Interviewer: The target is a YbjN domain-containing protein from Sphingomonadales, with this sequence: MKAAMVGILALAGASAASAQGVVPPRFNPRAPENSQILASFSYASVESVLSGIGARSQRAGQPGQPALLVSFPNNRKAVLMFGSCNADGSACKALSIQSYWTRIAHAPPQQTQAAIADFNRRYSFAKAFIAEDGRPALQRYLTADYGFVRGNLAVNLLVFANQAERFARDVLGPLEASGK

The starting minibinder is: SLLNYFVAEVLIQFIANNPGISIEKLLKISKIFVDEEDYEDFIKELLKARRKNKKDPKKREALGELIIELGKIAFGDDDVTVEEIAEAFGEPAD

Backbone model:
Amino acid sequence: MKAAMVGILALAGASAASAQGVVPPRFNPRAPENSQILASFSYASVESVLSGIGARSQRAGQPGQPALLVSFPNNRKAVLMFGSCNADGSACKALSIQSYWTRIAHAPPQQTQAAIADFNRRYSFAKAFIAEDGRPALQRYLTADYGFVRGNLAVNLLVFANQAERFARDVLGPLEASGK
Amino acid sequence: SLLNYFVAEVLIQFIANNPGISIEKLLKISKIFVDEEDYEDFIKELLKARRKNKKDPKKREALGELIIELGKIAFGDDDVTVEEIAEAFGEPAD
């Protein structure tokens, strides 16, 4: 009885934050910094937003080609590819959020493509596709030609994490289970 | 995948910038950013990275140790070599 009631309420809270033994910050939708306008995507600006939503990140990429590895609070993984940057990798005007999954080798390619097409028909936030290596993938592209609002990036990252969970659960899970 | 490629590149940077970095640290980073179900693809990226760094003994050794530890997890076998893991995945060890 306690477990059933607590389980429902815990899903509404910040329960994902406890997995690493350190409670990461939770997103506060009322924080005044959410209205701050930032000039471009940079390691500093994007890392600050990621920290504020309780995600873990690691700088990756090369000089002039920044990228971030991300583990969201719901344990979905992504790489954030910076784009439209100055030659030194500064002042980036594009950010591409990309997640990848293991191939479902037993599923026929046409069945997988149909399931992806259905997801894309039903949801508009992110593009689902089969990457060149046959892996299912999800991508969202953001721009900052005139800057971005800090809270909007935070919401876009959280929505992406939720879409990644939905894609895994509602598209890839049934394909994995089909056993055909 | 692109993500696993970037995780491998991060690990190479850590090895280069931190002589004597422990296998436990490298494994911890791997577990944060790579799901266990994806370790086969990640091991393939690490094998590629190891081949590209064959003239750097410290990077080659550290990547080899990590490949072995991930391979133990993926295969459930404590007695594996880089060469055996490479053959299992159809990849060159060198």
């Amino acid at each position: 009885m306690k477990a059933a009631m607590v389980g429902i309420l815990a899903l509404a809270g910040a329960s994902a934050a406890s997995a690493q033994g350190v409670v990461p910050p939770r997103f506060n939708p009322r924080a005044p910094e959410n209205s701050q306008i930032l000039a471009s995507f940079s390691y500093a600006s994007v890392e600050s937003v990621l920290s504020g939503i309780g995600a873990r990140s690691q700088r990756a990429g090369q000089p002039g080609q920044p990228a971030l590895l991300v583990s969201f609070p719901n344990n979905r993984k992504a790489v954030l590819m910076f784009g439209s940057c100055n030659a030194d990798g500064s002042a980036c005007k594009a950010l591409s959020i990309q997640s990848y999954w293991t191939r479902i080798a037993h599923a026929p390619p046409q069945q997988t493509q149909a399931a992806i097409a259905d997801f894309n028909r039903r949801y508009s936030f992110a593009k689902a596709f089969i990457a060149e290596d046959g892996r299912p993938a999800l991508q969202r592209y953001l721009t900052a030609d005139y800057g971005f609002v800090r809270g909007n990036l935070a919401v876009n990252l959280l929505v992406f994490a939720n879409q990644a969970e939905r894609f895994a659960r509602d598209v890839l899970g049934p394909l994995e289970a089909s056993g055909k | 995948s692109l993500l696993n490629y970037f995780v491998a590149e991060v690990l190479i940077q850590f090895i280069a910038n931190n002589p004597g970095i422990s296998i436990e640290k490298l494994l911890k980073i791997s577990k944060i950013f790579v799901d266990e179900e994806d370790y086969e693809d990640f091991i393939k990226e690490l094998l590629k990275a190891r081949r590209k760094n064959k003239k750097d003994p410290k990077k080659r050794e550290a990547l080899g140790e990590l490949i072995i530890e991930l391979g133990k997890i993926a295969f459930g076998d404590d007695d594996v070599t880089v060469e055996e893991i490479a053959e299992a995945f159809g990849e060159p060890a060198d």

Designer: All structures and binding changes here are computed predictions, not measurements.

Interviewer: What does the first step, E9N in the binder's first helix, do?

Designer: It is predicted to be highly advantageous and becomes the running best. Glu9 only grazes target Gln62, and Asn9 has no lasting contact, so local chemistry doesn't explain the gain. The binder shifts, however: its Ser1 leaves target Tyr100, and its Leu2 trades target Met81 and Tyr100 for Ile104, Leu172 and Glu176. That new seating may be the benefit.

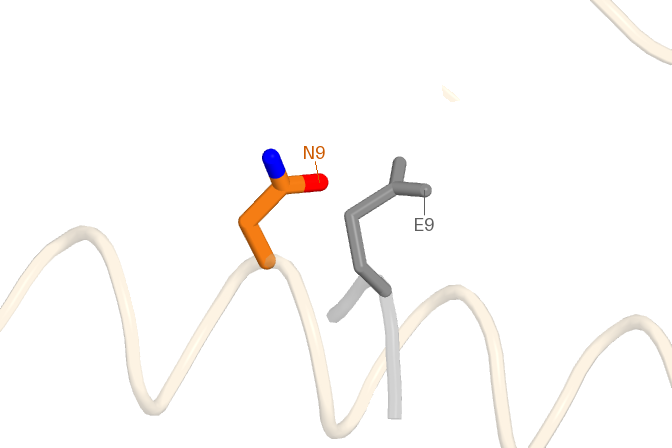
E9N, with the old binder laid onto the new pose, the old side chain gray and the new orange; target residues, blue in close-ups, are too distant to appear. Dashes in these pictures mark polar contacts in a single prediction; the discussion ignores those that don't recur across predictions.

Interviewer: What about Y5W and V10W, both in that helix?

Designer: The pair underperforms badly in silico. Binder Tyr5 makes a backbone hydrogen bond with target Tyr100 and lies against Trp101, Thr102 and Arg135, while binder Val10 meets target Leu69 and Val79. With two tryptophans, the binder cannot be placed reliably. Crowding is plausible, but either mutation could be responsible.

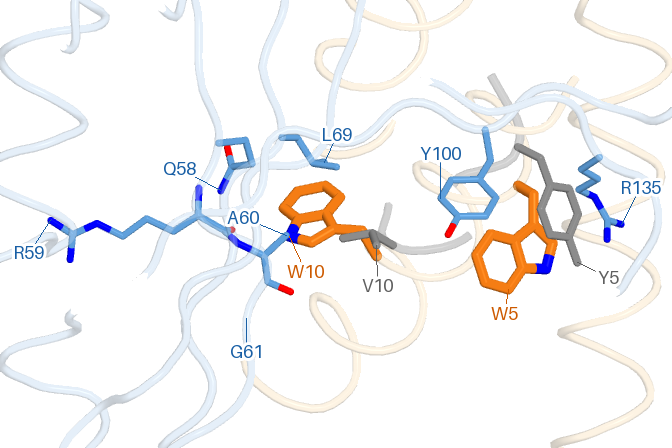
V10W and Y5W laid onto the earlier pose, near target residues including Gln58, Leu69, Tyr100 and Arg135.

Interviewer: And F14G in the first helix, with D35A in a loop?

Designer: The modelled interaction gets much weaker. Phe14 rests on target Gln58 and Ala60, and Asp35 forms a salt bridge with target Lys77. Gly14 holds no contact, Ala35 merely brushes the lysine, and the binder sits differently. Losing the ring, losing the charge or loosening the helix with glycine could each contribute.

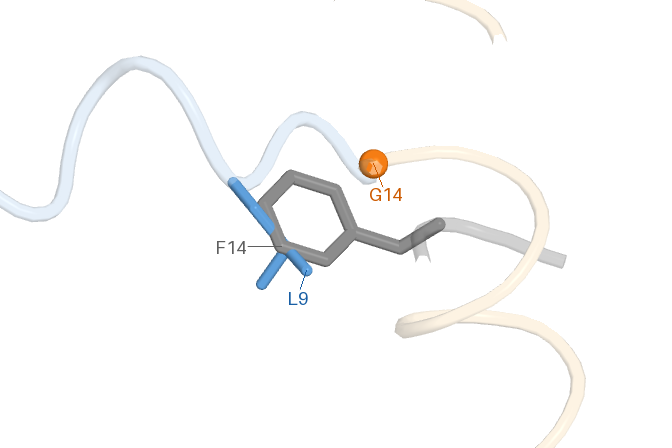
F14G, with the old binder laid onto the new pose and target Leu9 drawn.

Interviewer: Suppose those positions take F14Y and D35Y instead.

Designer: That is expected to be a far weaker binder too. Tyr14 hydrogen bonds to target Gln58 but leaves Ala60. Binder Tyr35 lies against target Arg76 and Lys77 and bonds to the lysine's backbone, and the backbone of binder Ile32 also bonds to Lys77. These additions may not repay the lost salt bridge, though this step cannot separate the mutations.

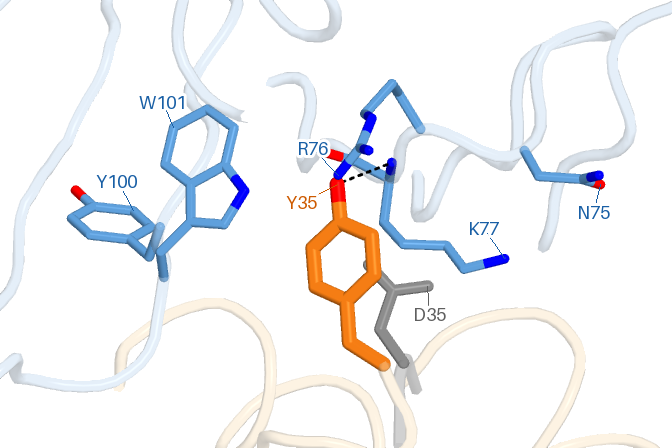
D35Y from the double mutant, with the old binder overlaid on the new pose, near target Asn75, Arg76 and Lys77.

Interviewer: How does D35Y fare alone?

Designer: It is predicted to be severely damaging by itself. Tyrosine still touches target Lys77 and bonds to its backbone, but cannot pair with its positive charge. The pose also moves, taking binder Leu2 from target Ile104, Leu172 and Glu176 back to Tyr100. I infer that the acidic side chain helps hold the binder in place.

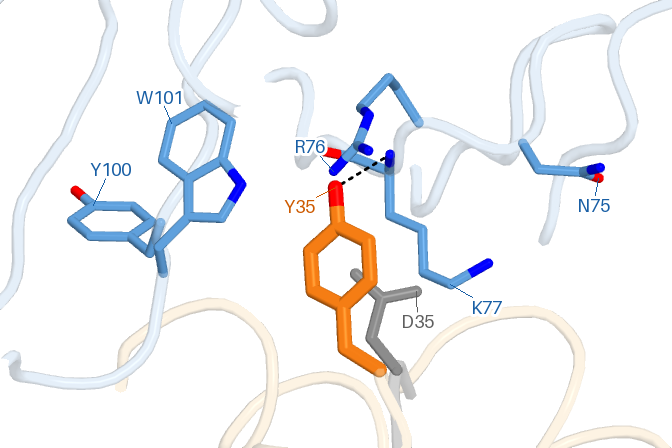
D35Y alone, with the old binder overlaid on the new pose, near target Asn75, Arg76 and Lys77.

Interviewer: Next come L3I in the opening loop and F33Y in the second helix.

Designer: Together they underperform by a wide margin in silico. Ile3 keeps Leu3's backbone hydrogen bond with target Thr102 but no longer nestles against it, and binder Val7 loses target Val79. Tyr33 covers the same target patch as Phe33, namely Ser57, Gln58, Leu69, Val70 and Ser71, and adds hydrogen bonds to the backbone of the first two.

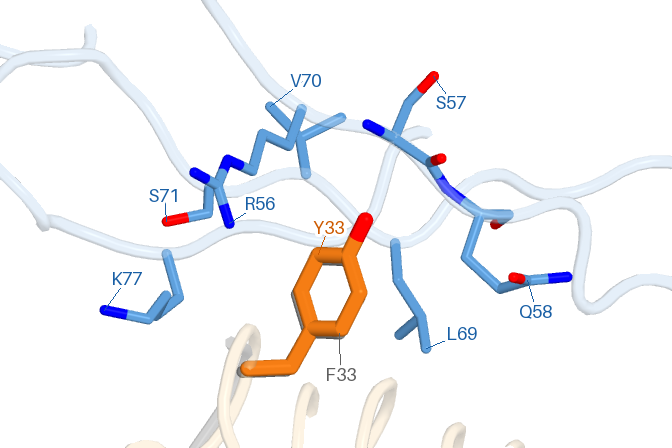
F33Y from the double mutant, among target Ser57, Gln58, Leu69, Val70 and Ser71.

Interviewer: And F33Y without L3I?

Designer: The modelled interaction gets weaker, though less so than with the pair, suggesting that L3I adds its own cost. The ring keeps its neighbours, and tyrosine again bonds to the backbone of target Ser57 and Gln58, so the contacts show no obvious loss. Perhaps taking the hydroxyl out of water costs more than those bonds return.

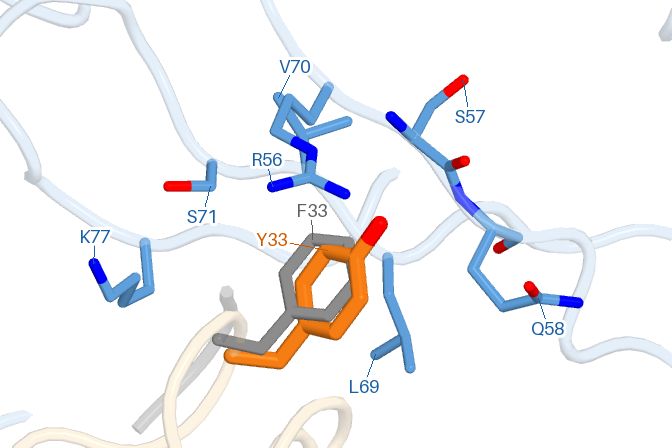
F33Y alone, among target Ser57, Gln58, Leu69, Val70 and Ser71.

Interviewer: What happens with F6L and F14I in the first helix?

Designer: That design is expected to be a much weaker binder. Phe6 reaches target Val79, Met81, Gln98 and Tyr100, sharing a backbone hydrogen bond with Tyr100. Leu6 lacks that bond and only skims the surface, while Ile14 loses target Gln58 and Ala60. The binder slides, and its Leu2 leaves the patch around target Ile104. Shorter reach at either position could be the cause.

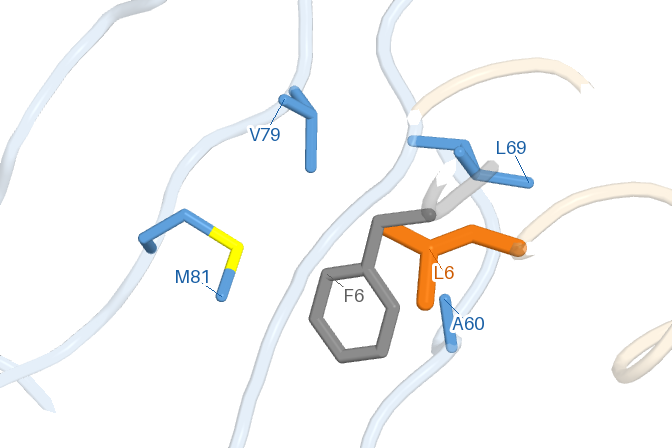
F6L, with the old binder laid onto the new pose, near target Ala60, Leu69, Val79 and Met81.

Interviewer: How about L2M in the opening loop?

Designer: It is predicted to be tolerated, with no real gain, so Leu2 stays. Methionine keeps target Trp101, Ile104 and Leu172 and exchanges Glu176 for Thr102. This largely hydrophobic patch seems to accept either nonpolar side chain.

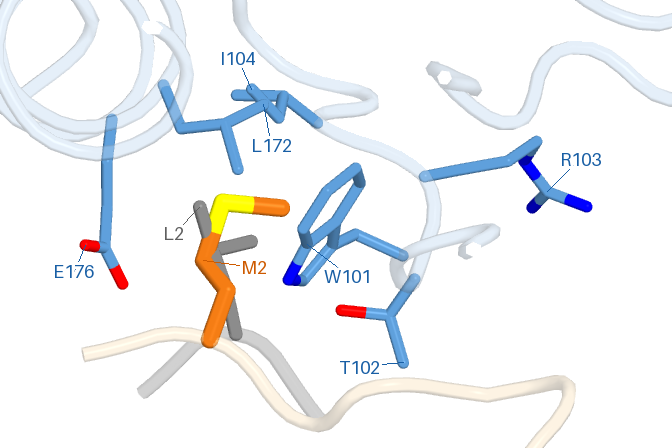
L2M beside target Trp101, Thr102, Ile104, Leu172 and Glu176.

Interviewer: And next door, L3V?

Designer: The modelled interaction gets far weaker. Leu3 lies against target Thr102 and pairs with its backbone, whereas Val3 sits on target Val79 in a shifted pose. New contacts appear, including a hydrogen bond from binder Asp38 to target Thr102, but binder Leu2 loses target Ile104, Leu172 and Glu176. Valine and isoleucine both branch close to the backbone, which may suit this position poorly.

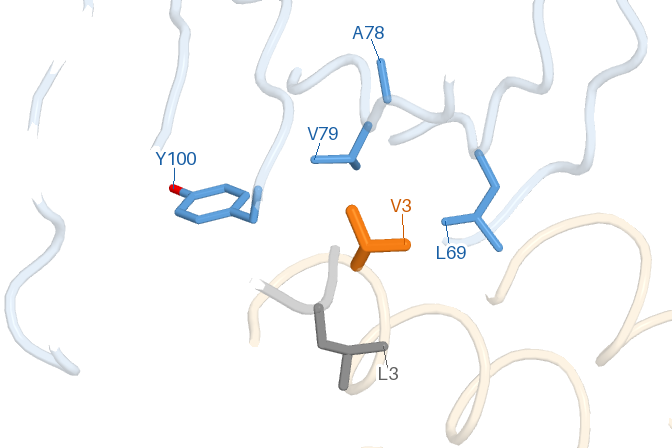
L3V, with the old binder laid onto the new pose, near target Leu69, Ala78, Val79 and Tyr100.

Interviewer: The next step combines F6R with E91V, in the binder's tail.

Designer: It outperforms the running best in silico, so both mutations are carried forward with E9N. Arg6 gives up target Met81 but keeps Val79, Tyr100 and the backbone bond, and now hydrogen bonds to Gln98. Binder Phe33 also gains target Arg56. Arginine's long stem may stand in for the ring while its tip finds a polar partner. Neither Glu91 nor Val91 holds a target contact, but without single mutants the credit stays unassigned.

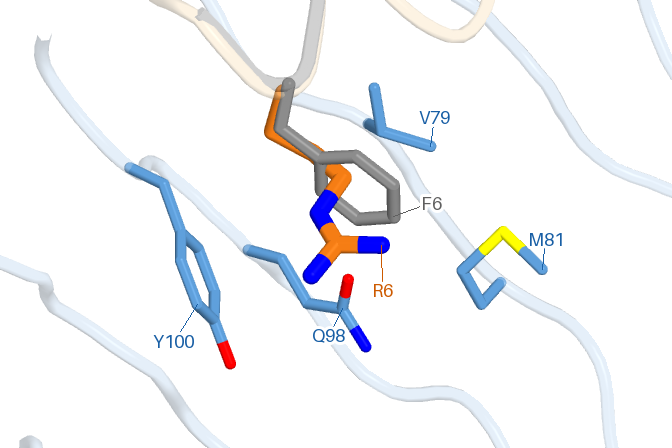
F6R among target Val79, Met81, Gln98 and Tyr100.

Interviewer: On that background, what do Y5F and another tail mutation, P92K, do?

Designer: They are predicted to be tolerated, leaving the running best unchanged. Phe5 retains the backbone bond with target Tyr100 and the contact with Arg135, while dropping Trp101 and Thr102. Binder position 92 stays off the interface. The tyrosine hydroxyl therefore looks dispensable.

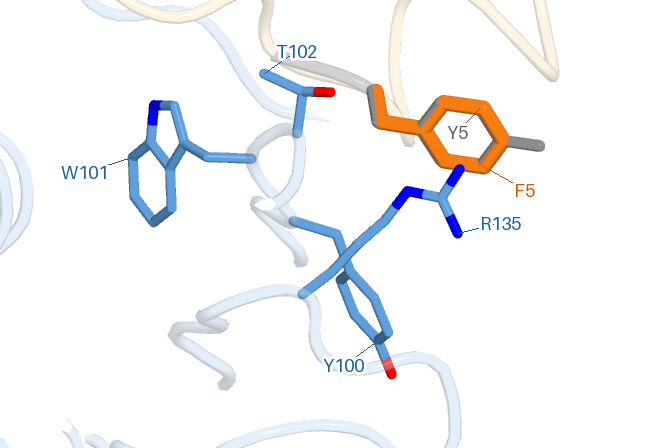
Y5F beside target Tyr100, Trp101, Thr102 and Arg135.

Interviewer: What about S1N at the binder's tip, with V7F in the first helix?

Designer: The pair is predicted to be very damaging. Ser1's backbone bonds to target Glu176, which Asn1 hardly reaches. Phe7 keeps Val7's target neighbours, Lys77, Ala78 and Val79, and adds Leu69. Meanwhile binder Leu2, Leu3 and Asn4 lose contacts with target Glu176, Thr102 and Ser99 respectively, though Asn4 gains a bond to target Tyr100. Either the altered tip or the bulkier ring might unsettle this loop.

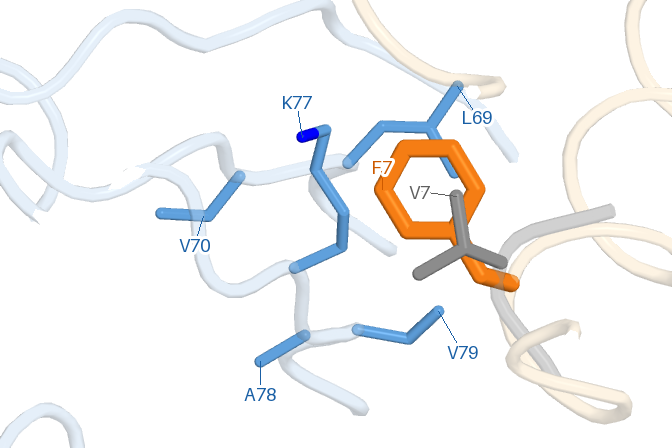
V7F near target Leu69, Val70, Lys77, Ala78 and Val79.

Interviewer: E61R reverses a charge in the binder's fourth helix. What follows?

Designer: The modelled interaction stays about the same, and the mutation is not kept. Neither glutamate nor arginine engages the target there, which probably explains the indifference.

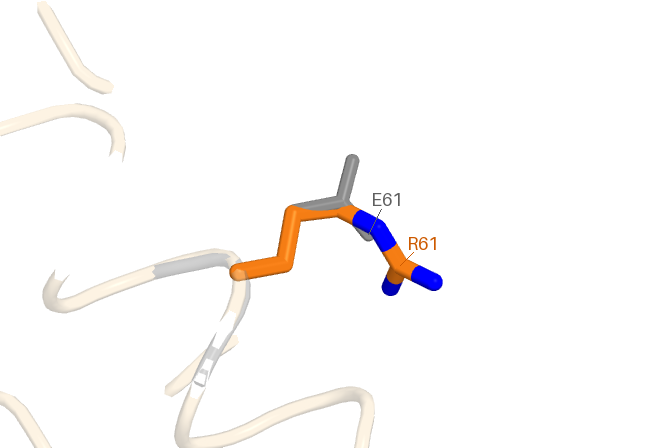
E61R, with no target residue near enough to draw.

Interviewer: And I21M, in the loop after the first helix?

Designer: It performs on a par with the running best in silico, so Ile21 remains. Neither side chain has a persistent target contact. Elsewhere, binder Phe14 gains target Gln58, while binder Tyr5 and Phe33 lose target Trp101 and Arg56 respectively, with little apparent net effect.

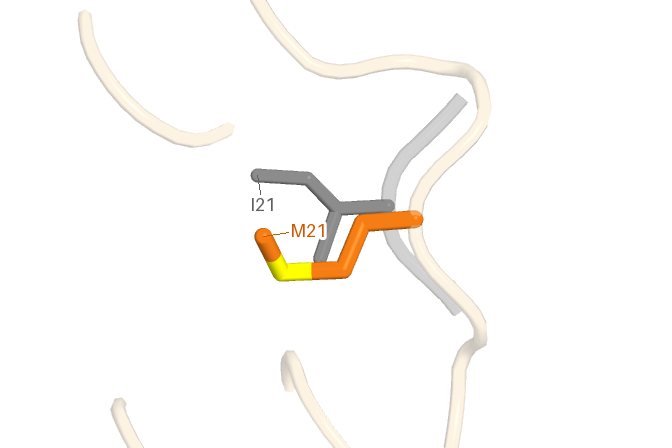
I21M, with no target residue close enough to show.

Interviewer: How does Y5H do alongside I32G in the second helix?

Designer: That is expected to be an about equally strong binder, and it is not adopted. His5 keeps the backbone bond with target Tyr100, loses Trp101 and Thr102, and both touches and hydrogen bonds to Arg135. Where Ile32 leans on target Arg56, Gly32 offers a backbone hydrogen bond. Binder Asp35 also loses a bond to target Asn75. The new polar contacts may offset the losses.

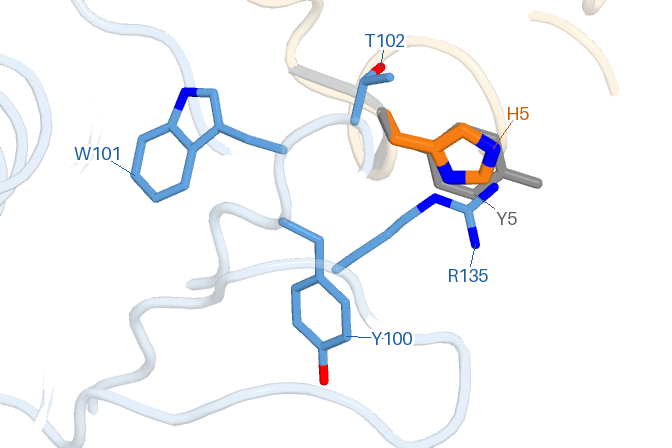
Y5H beside target Tyr100, Trp101, Thr102 and Arg135.

Interviewer: What does I85V do in the fifth helix?

Designer: It is predicted to be tolerated without improving on the running best. Neither residue makes lasting contact with the target, and the binder apparently accommodates the slightly smaller side chain.

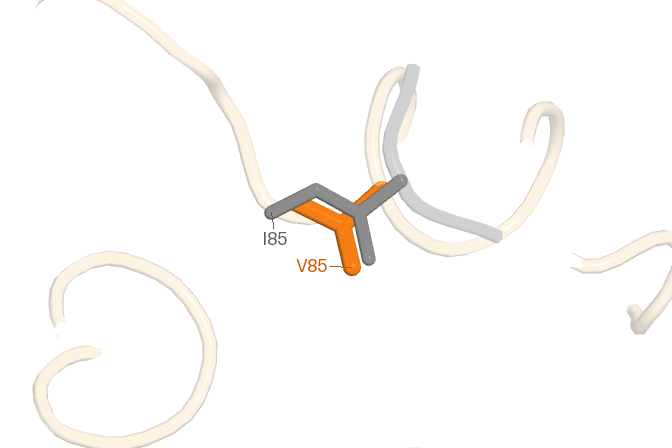
I85V, with no target residue within drawing range.

Interviewer: And F14Y on its own?

Designer: The modelled interaction is essentially unchanged, so Phe14 stays. Both rings rest on target Ala60. This fits with D35Y causing the loss when the two are paired, although the background now differs.

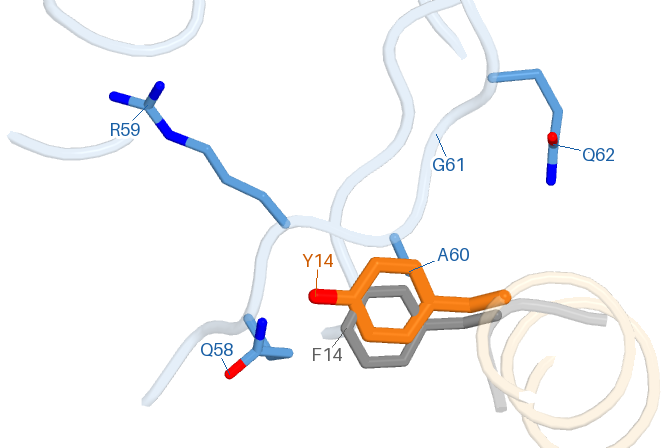
F14Y near target Gln58, Arg59, Ala60, Gly61 and Gln62.

Interviewer: Which design comes out best overall?

Designer: The one carrying E9N, F6R and E91V. It is expected to be a far stronger binder than the starting design, and its interface is predicted with confidence. Its sequence is: SLLNYRVANVLIQFIANNPGISIEKLLKISKIFVDEEDYEDFIKELLKARRKNKKDPKKREALGELIIELGKIAFGDDDVTVEEIAEAFGVPAD

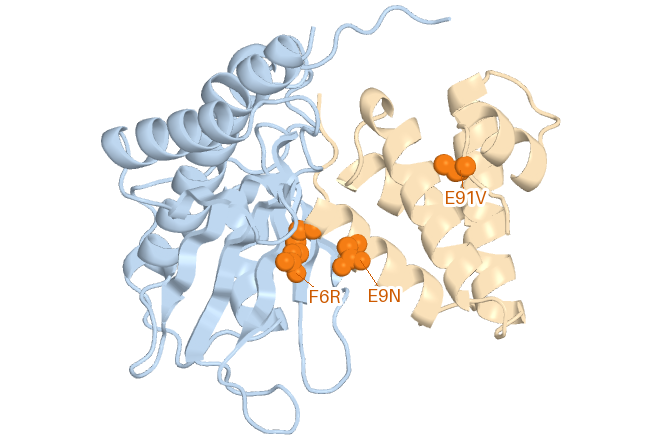
The whole final complex, with the target pale blue, the binder pale orange and the side chains that differ from the start as orange spheres.

Interviewer: So what does this target want from a binder?

Designer: The predictions favor an opening segment whose residues 3, 5 and 6 make backbone hydrogen bonds with target Thr102 and Tyr100. Binder position 2 suits leucine or methionine against target Trp101, Ile104 and Leu172, and position 3 prefers leucine. Position 5 accepts tyrosine, phenylalanine or histidine beside target Arg135. The best design has a long, polar-tipped arginine at 6 reaching target Gln98, and small valines at 7 and 10 over target Val79. Asparagine is favored over glutamate at 9, apparently through the pose.

Further along the binder, the predictions favor an aromatic ring at 14 on target Ala60, phenylalanine at 33 across the target strands bearing Gln58 and Leu69, and aspartate at 35 opposite target Lys77. They disfavor removing that charge, adding a hydroxyl at 33 or placing valine at 3. Extra bulk at 7 or 10 and smaller side chains at 6 or 14 also look risky, though that evidence comes only from paired mutations.